Reshaping a nanobody against a RelE/ParE family toxin

The target was a bacterial RelE/ParE family toxin from a type II toxin-antitoxin system. The site comprised a helix, the loop after it and nearby strands.

Target sequence: MVFIESSRFSDRRRRYLDDDAFRSLQNLILMHPEQGRLIRGGRGLRKIRFAPSGRGKSGAFRVIYYLAVGESIIYLLDLYSKSDKDDLTPDEIKALAALIKP

Starting nanobody: QVQLVESGGGLVQAGDSLRLSCAASGRTSIVTSYGWFRQAPGKERERVASIRWRSGGTDYADSVKGRFTISRDNAKRTLYLQMNTLKPEDTAVYYCAAVDDDDDLYWGQGTQVTVSS

Predicted starting complex, target first:
Amino acid sequence: MVFIESSRFSDRRRRYLDDDAFRSLQNLILMHPEQGRLIRGGRGLRKIRFAPSGRGKSGAFRVIYYLAVGESIIYLLDLYSKSDKDDLTPDEIKALAALIKP
Amino acid sequence: QVQLVESGGGLVQAGDSLRLSCAASGRTSIVTSYGWFRQAPGKERERVASIRWRSGGTDYADSVKGRFTISRDNAKRTLYLQMNTLKPEDTAVYYCAAVDDDDDLYWGQGTQVTVSS
């Protein structure tokens, strides 16, 4: 299973997650890659909550990803703090979905 | 909160079998999946096997397929890893893991498995 990052994800990951935290996120997704909650209207985009320390709500993030089952690839598309943002807007979902080939 | 305690590790010879156990306690009703990870010296922690609690669906790393089997006993709140045909490259600390319905990941303390040739 290979992880591929969007530029938006990479920029935000470098700001918010050290290497150990990023490894923990990868392990969380690898538990069951297809179990992240499907985003309605997201054309297969999934969301998962990630708290790197496992402590307090201030460390919680939302991670948006896409599982390319036939290619054994996980596309990491977006990362944002849940304290800064509740949910993606329909336009944001459409924009992220456009990054993924049918 | 979920607490996980591994047991059953030890020193064995190549070709032997070993069964690991993971006792889960606390708010286990919110757990959606369990798994086993391992970490060899100088390497990254890697997923070995996982099981969806509700469906019983399983997944395995390619390196252990056909040799390792994950299973559960709901009555005992216990997760198992049956490891057959062990190889020296299976030497690692083995960790039990759980994910809850908020996607929080919990770890046990680990149990050492050493496979000598």
């Amino acid at each position: 299973m290979v992880f591929i990052e969007s530029s938006r994800f990479s920029d935000r990951r470098r700001r918010y997650l050290d290497d150990d935290a990023f490894r923990s996120l990868q392990n969380l997704i690898l538990m069951h890659p297809e179990q992240g909650r499907l985003i309605r209207g997201g054309r297969g985009l999934r969301k998962i909550r990630f708290a790197p320390s496992g402590r307090g709500k201030s460390g919680a993030f939302r991670v948006i990803y896409y599982l390319a089952v036939g290619e054994s690839i996980i596309y990491l598309l977006d990362l944002y703090s849940k304290s800064d943002k509740d949910d993606l807007t329909p336009d944001e979902i459409k924009a992220l979905a456009a990054l993924i080939k049918p | 909160q979920v607490q996980l305690v591994e047991s059953g590790g030890g020193l064995v010879q190549a070709g032997d079998s070993l069964r690991l156990s993971c006792a889960a306690s606390g708010r286990t009703s919110i757990v959606t999946s369990y798994g086993w990870f391992r970490q060899a010296p100088g390497k990254e922690r890697e997923r070995v096997a996982s099981i969806r609690w509700r469906s019983g669906g399983t997944d395995y790393a390619d390196s252990v397929k056909g040799r390792f089997t994950i299973s559960r006993d709901n009555a005992k709140r216990t997760l198992y890893l049956q490891m057959n045909t062990l190889k020296p490259e299976d030497t690692a600390v083995y960790y039990c893991a759980a994910v809850d319905d908020d996607d929080d990941l919990y770890w046990g303390q680990g149990t050492q498995v050493t496979v000598s040739s």

Numbering runs sequentially along each chain, without an antibody scheme. The toxin's helix presented Arg23, Asn27, Leu28 and Met31, its loop His32, Glu34 and Gln35, and one strand Ile48 and Arg49. Every structure and outcome here was computed, and none was measured.

Round 1 made the nanobody substitutions I51Q+R52Y+V99M. In CDR2, Ile51 had grazed toxin His32, while Arg52 lay against His32 and Gln35. In CDR3, Val99 had met toxin Leu28 and Met31. The combination was a predicted gain and became the working design. Gln51 stayed peripheral, Tyr52 rested on toxin His32, and Met99 on Met31. Nanobody Ser33 also gained a hydrogen bond to toxin His32, which may have helped, though no single substitution could be credited.

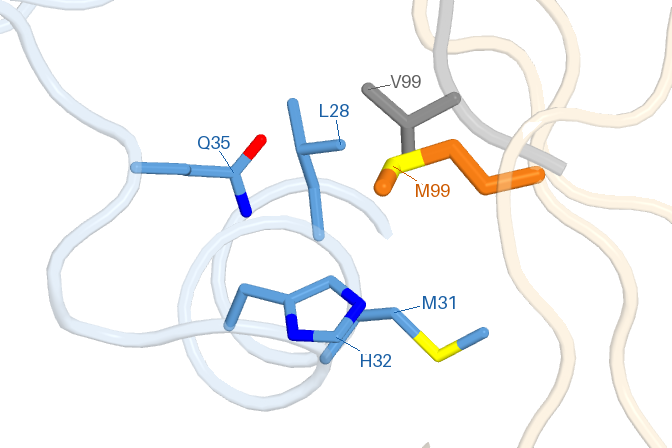
V99M beside toxin Leu28, Met31, His32 and Gln35, with the old side chain gray, the new one orange and toxin residues blue. Only one of the repeated predictions is pictured each time, with dashes for its possible hydrogen bonds; the discussion ignores those that don't recur across predictions.

Round 2 tried Y52L+A97V+D102E, at positions touching toxin His32, Met31 and, faintly, Arg49, respectively. The calculation disfavored it. Leu52 and Val97 kept those partners, while Glu102 formed a backbone hydrogen bond to toxin Arg49 and a salt bridge to Lys57. Losing the aromatic ring or enlarging position 97 may have outweighed these additions.

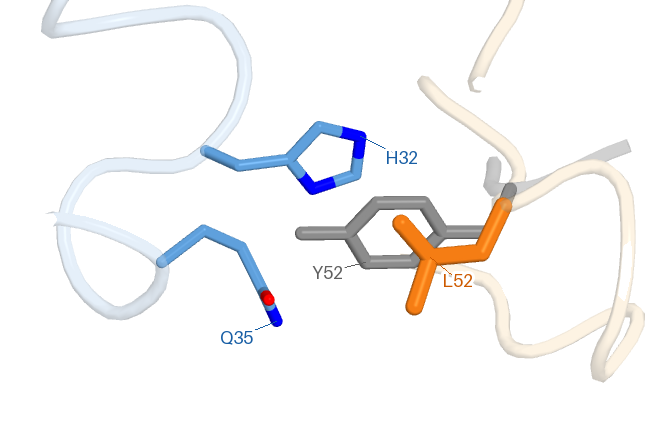
Y52L with toxin His32 and Gln35.

Round 3 made one change, D103N, where the aspartate had leaned on toxin Leu28. The result was a large predicted gain, and it was carried forward. Asn103 kept that contact and hydrogen-bonded to the backbone of toxin Arg49. An amide can donate a hydrogen bond where a charged carboxylate cannot, and it is easier to bury beside a leucine, so both effects probably contributed.

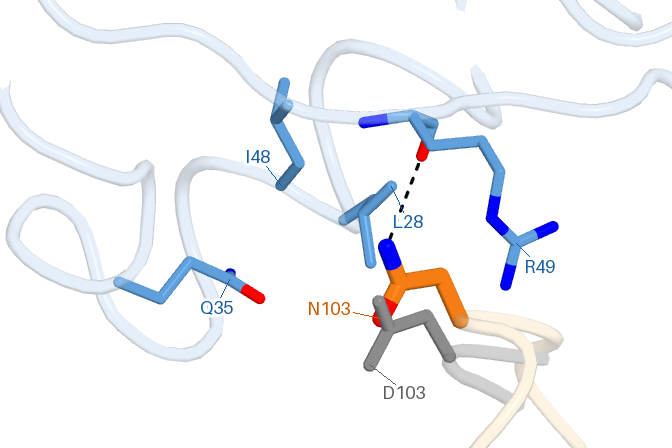
D103N with toxin Leu28, Gln35, Ile48 and Arg49.

In round 4, G35D replaced a CDR1 glycine that just reached toxin Met31. This was strongly disfavored. The complex could not be modelled reliably, but a plausible reason is that aspartate added bulk and charge where the methionine needed room.

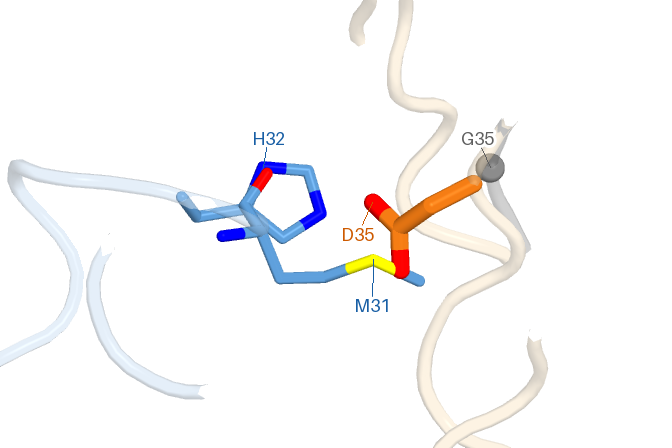
G35D laid onto the working design's pose, with toxin Met31 and His32.

Round 5 paired W53K+D104H. Nanobody Trp53 had no consistent partner, and Asp104 only brushed toxin Ala51. The calculation favored the pair, and both joined the working design. Neither new residue held a lasting contact, and nanobody Asp102 lost its backbone hydrogen bond to toxin Arg49, so the contacts did not explain the gain.

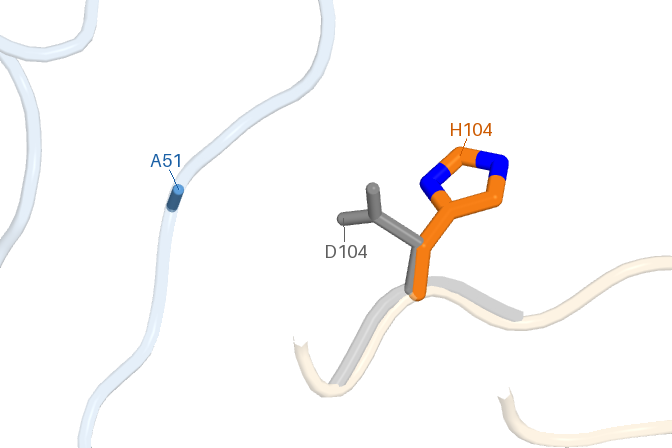
D104H with toxin Ala51.

Round 6 introduced Y34F+S50V+L105I. Nanobody Tyr34 had grazed toxin Met31, Ser50 had hydrogen-bonded to the toxin's Met31 backbone and His32, and Leu105 had rested on toxin Asn27. A large predicted loss followed. Ile105 reached further, to toxin Leu28 and Met31, but Val50 made neither of serine's bonds, and nanobody Ser33 switched its bond from His32 to the Met31 backbone. Extra packing apparently could not replace that polar arrangement.

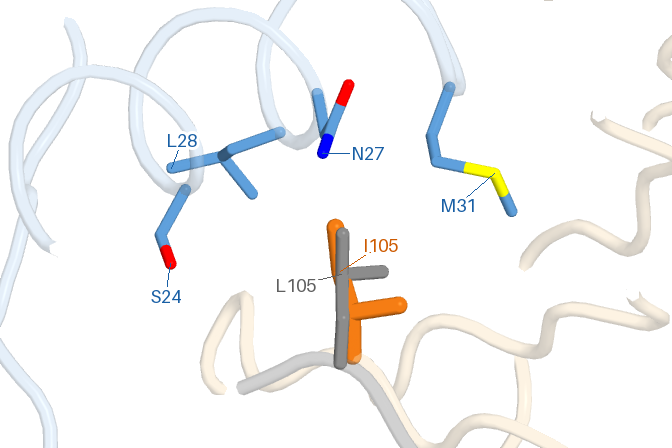
L105I with toxin Ser24, Asn27, Leu28 and Met31.

Round 7 tested A97L+D102A, where Ala97 had lightly touched toxin Met31 and Asp102 had formed a salt bridge with toxin Arg49. It came out as a predicted loss. Leu97 pressed against Met31, but the bridge disappeared, as did another between nanobody Glu44 and toxin Arg23. Those charge pairs may have been worth more than the new packing.

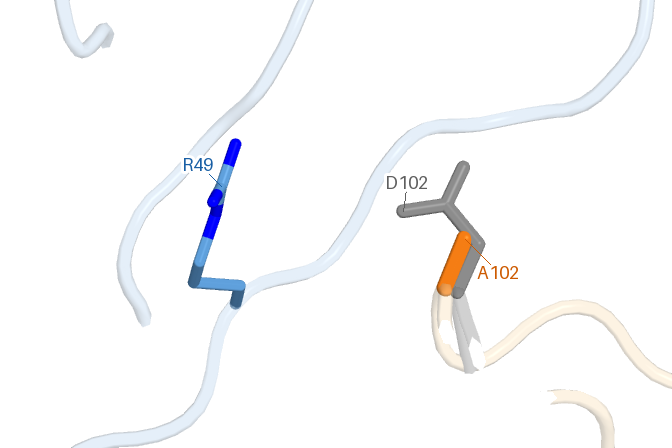
D102A with toxin Arg49.

Round 8 combined S50Y+A98I+M99L. Nanobody Ser50 had bonded to toxin Met31 and His32, Ala98 had skimmed Met31, and Met99 had covered toxin Leu28 and Met31. The calculation strongly disfavored the set. No dependable pose emerged, so crowding around Met31 was only a possible cause.

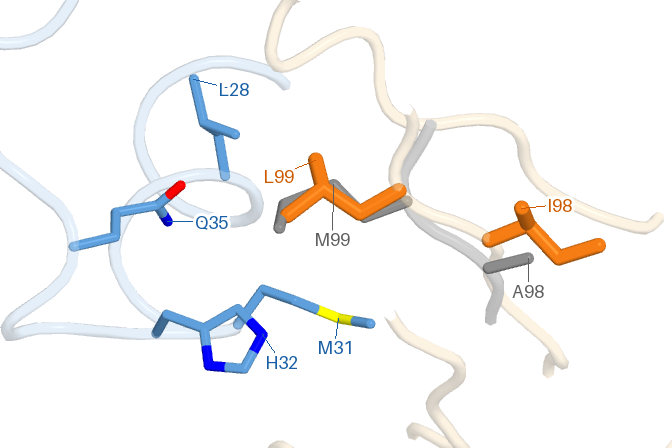
M99L and A98I with toxin Leu28, Met31, His32 and Gln35.

Round 9 made G35Q+Y52W+D59T. Gly35 had bordered toxin Met31, Tyr52 had lain on toxin His32, and Asp59 had sat near the similarly charged toxin Glu34. This was a large predicted loss, with the nanobody's placement left uncertain. Any relief from charge repulsion was perhaps overwhelmed by the added bulk at positions 35 and 52.

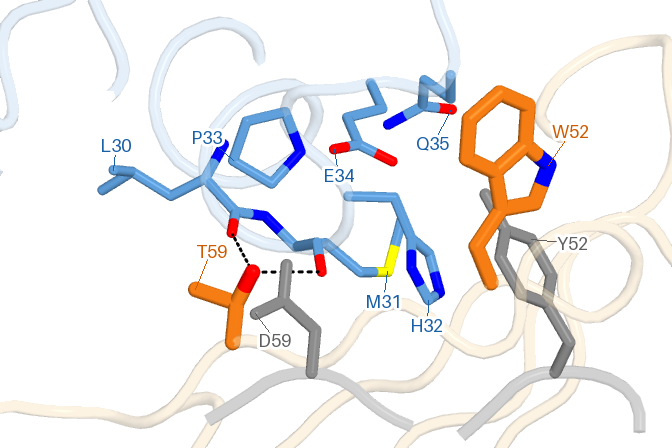
Y52W and D59T with toxin Leu30, Met31, His32, Pro33, Glu34 and Gln35.

In round 10, A97M+D101N+L105N changed residues that had, respectively, grazed toxin Met31, grazed Arg49 and packed against Asn27. The variant was heavily disfavored. Met97 met toxin Met31, but Asn101 had no stable partner, Asn105 only skimmed toxin Ser24 and Asn27, and the salt bridge to toxin Arg23 was lost. Weaker packing along the helix probably contributed.

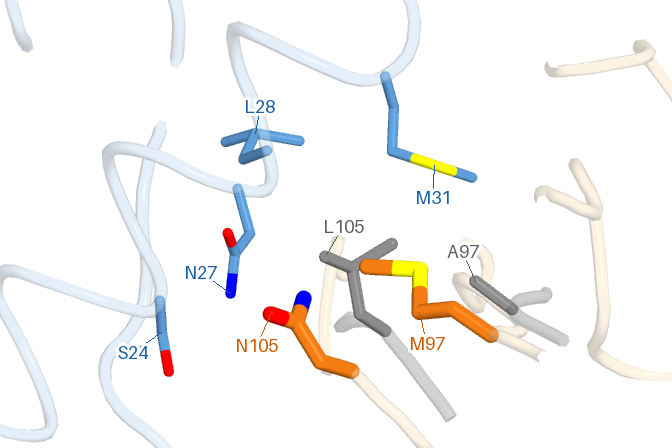
L105N and A97M with toxin Ser24, Asn27, Leu28 and Met31.

Round 11 tried Q51Y+A97I, at positions in faint contact with toxin His32 and Met31, respectively. The predicted loss was large. Tyr51 held no contact, and Ile97 settled against Met31, while nanobody Ser50 lost its packing there and both Ser33 and Ser50 lost their bonds to toxin His32. The larger residues may have nudged the toxin away from the serines.

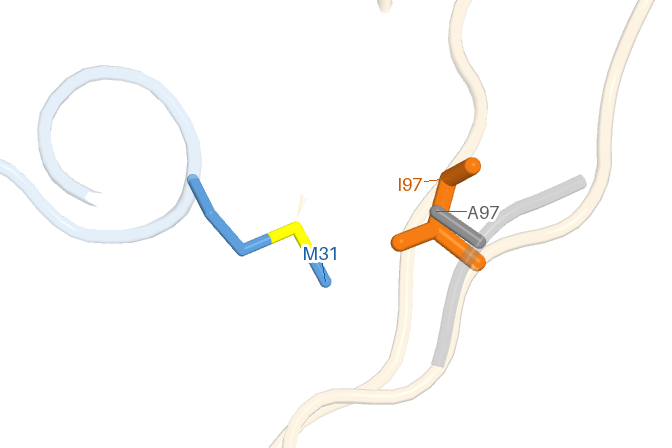
A97I with toxin Met31.

Round 12 made A97S alone, replacing the alanine at the edge of toxin Met31. The prediction was essentially unchanged, and the working design kept alanine. Serine made the same glancing contact, suggesting that a small residue here could be either polar or nonpolar.

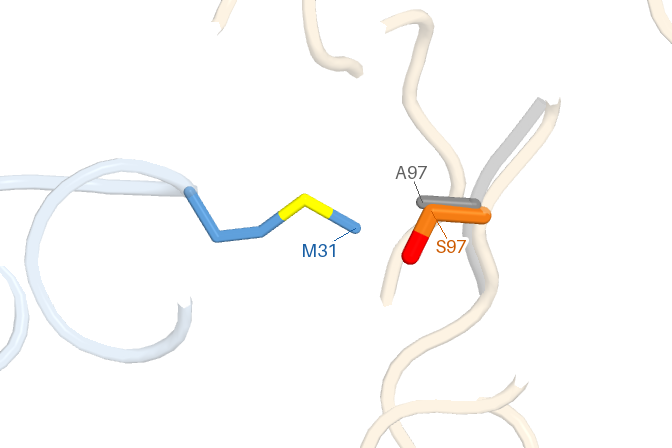
A97S with toxin Met31.

Round 13 paired G35M+N103D. Gly35 had adjoined toxin Met31, while Asn103 had engaged toxin Leu28 and the Arg49 backbone. The calculation strongly disfavored the pair and gave no trustworthy pose. Both substitutions were plausible culprits, since one filled the space left by glycine and the other reversed round 3.

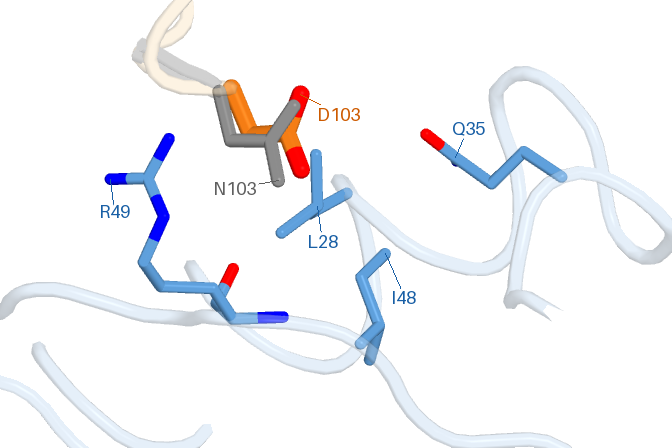
N103D laid onto the working design's pose, with toxin Leu28, Gln35, Ile48 and Arg49.

Round 14 introduced S50F+D101I+D102Q. Ser50 had bonded to toxin Met31 and His32, while Asp101 had brushed toxin Arg49 and Asp102 had paired with its charge. The outcome was a large predicted loss. Phe50 lay against Met31 and His32, Ile101 had no regular partner, and Gln102 made a backbone hydrogen bond in place of the salt bridge. New bonds from nanobody Arg47 and Tyr52 seemingly could not make up for the lost bridge and serine bonds.

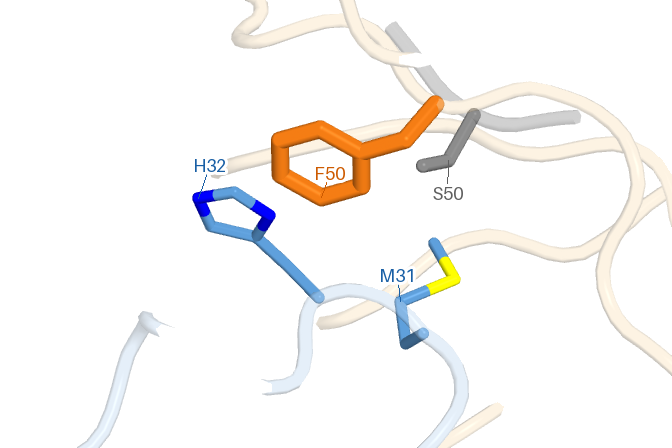
S50F with toxin Met31 and His32.

Round 15 restored starting residues with M99V+N103D+H104D. Met99 had covered toxin Leu28 and Met31, Asn103 had bonded to the toxin's Arg49 backbone, and His104 had lacked a steady partner. The reversal was strongly disfavored. Val99 kept the same neighbors and Asp104 gained a salt bridge to toxin Arg49, but the asparagine's bond and both serine bonds to toxin His32 vanished. Given round 3, N103D probably accounted for part of the loss.

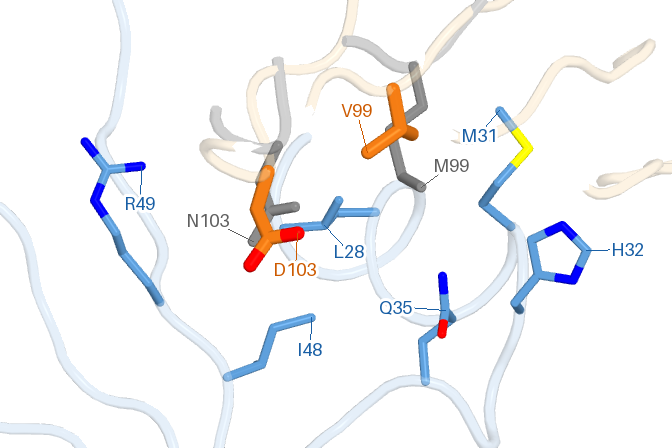
N103D and M99V with toxin Leu28, Met31, His32, Gln35, Ile48 and Arg49.

Round 16 tested S50A+Q51E, changing the serine bonded to toxin Met31 and His32 and the glutamine just touching His32. A predicted loss resulted. Ala50 scarcely reached Met31, Glu51 held no contact, and nanobody Ser33 lost its bond to toxin His32. Although nanobody Arg47 and Tyr52 picked up the Met31 backbone, the missing hydroxyl was a likely cost.

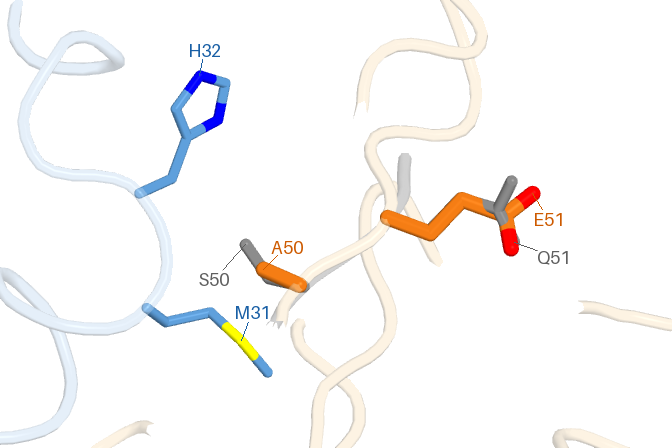
S50A and Q51E with toxin Met31 and His32.

Round 17 made S33G, at the CDR1 serine hydrogen-bonded to toxin His32. The calculation strongly disfavored it. Gly33 only skimmed toxin Met31 and His32, and nanobody Ser50 also lost its bond to His32, suggesting that the serines held the histidine cooperatively.

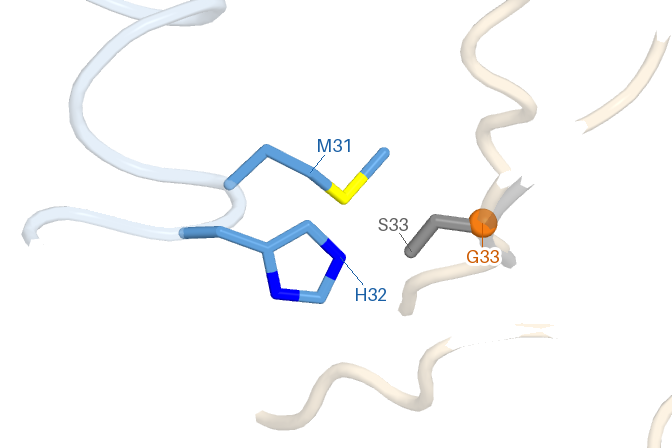
S33G with toxin Met31 and His32.

The best design overall was the one from round 5, carrying I51Q+R52Y+W53K+V99M+D103N+H-bearing position 104 (D104H). It was a large predicted gain over the start, with a confidently modelled interface.

Final nanobody: QVQLVESGGGLVQAGDSLRLSCAASGRTSIVTSYGWFRQAPGKERERVASQYKRSGGTDYADSVKGRFTISRDNAKRTLYLQMNTLKPEDTAVYYCAAMDDDNHLYWGQGTQVTVSS

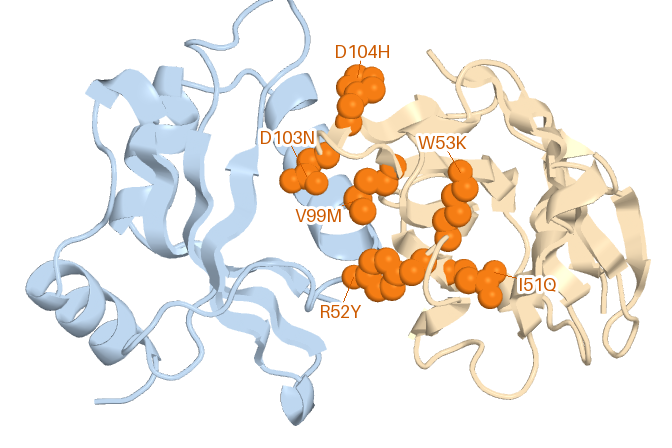
The final complex, with the toxin pale blue, the nanobody pale orange and side chains that differ from the start as orange spheres.

The predictions favored a binder that left room for toxin Met31 and offered hydrogen bonds around it. The clearest evidence, from single substitutions, supported nanobody Ser33 for bonding to toxin His32, Gly35 beside Met31, and neutral Asn103 for bonding to the toxin's Arg49 backbone. Combined substitutions also pointed to a small hydroxyl at nanobody position 50, tyrosine at 52, an acid at 102, and hydrophobic Met99 and Leu105 against the helix. Framework Phe37, Glu44, Arg47 and Trp107 contacted that helix too, but were never varied.

The predictions argued against aspartate at nanobody position 103 and against removing either serine hydroxyl. Variants with added bulk at 35, 50 or 97 were consistently disfavored, even when they packed against toxin Met31, although serine was tolerated at 97.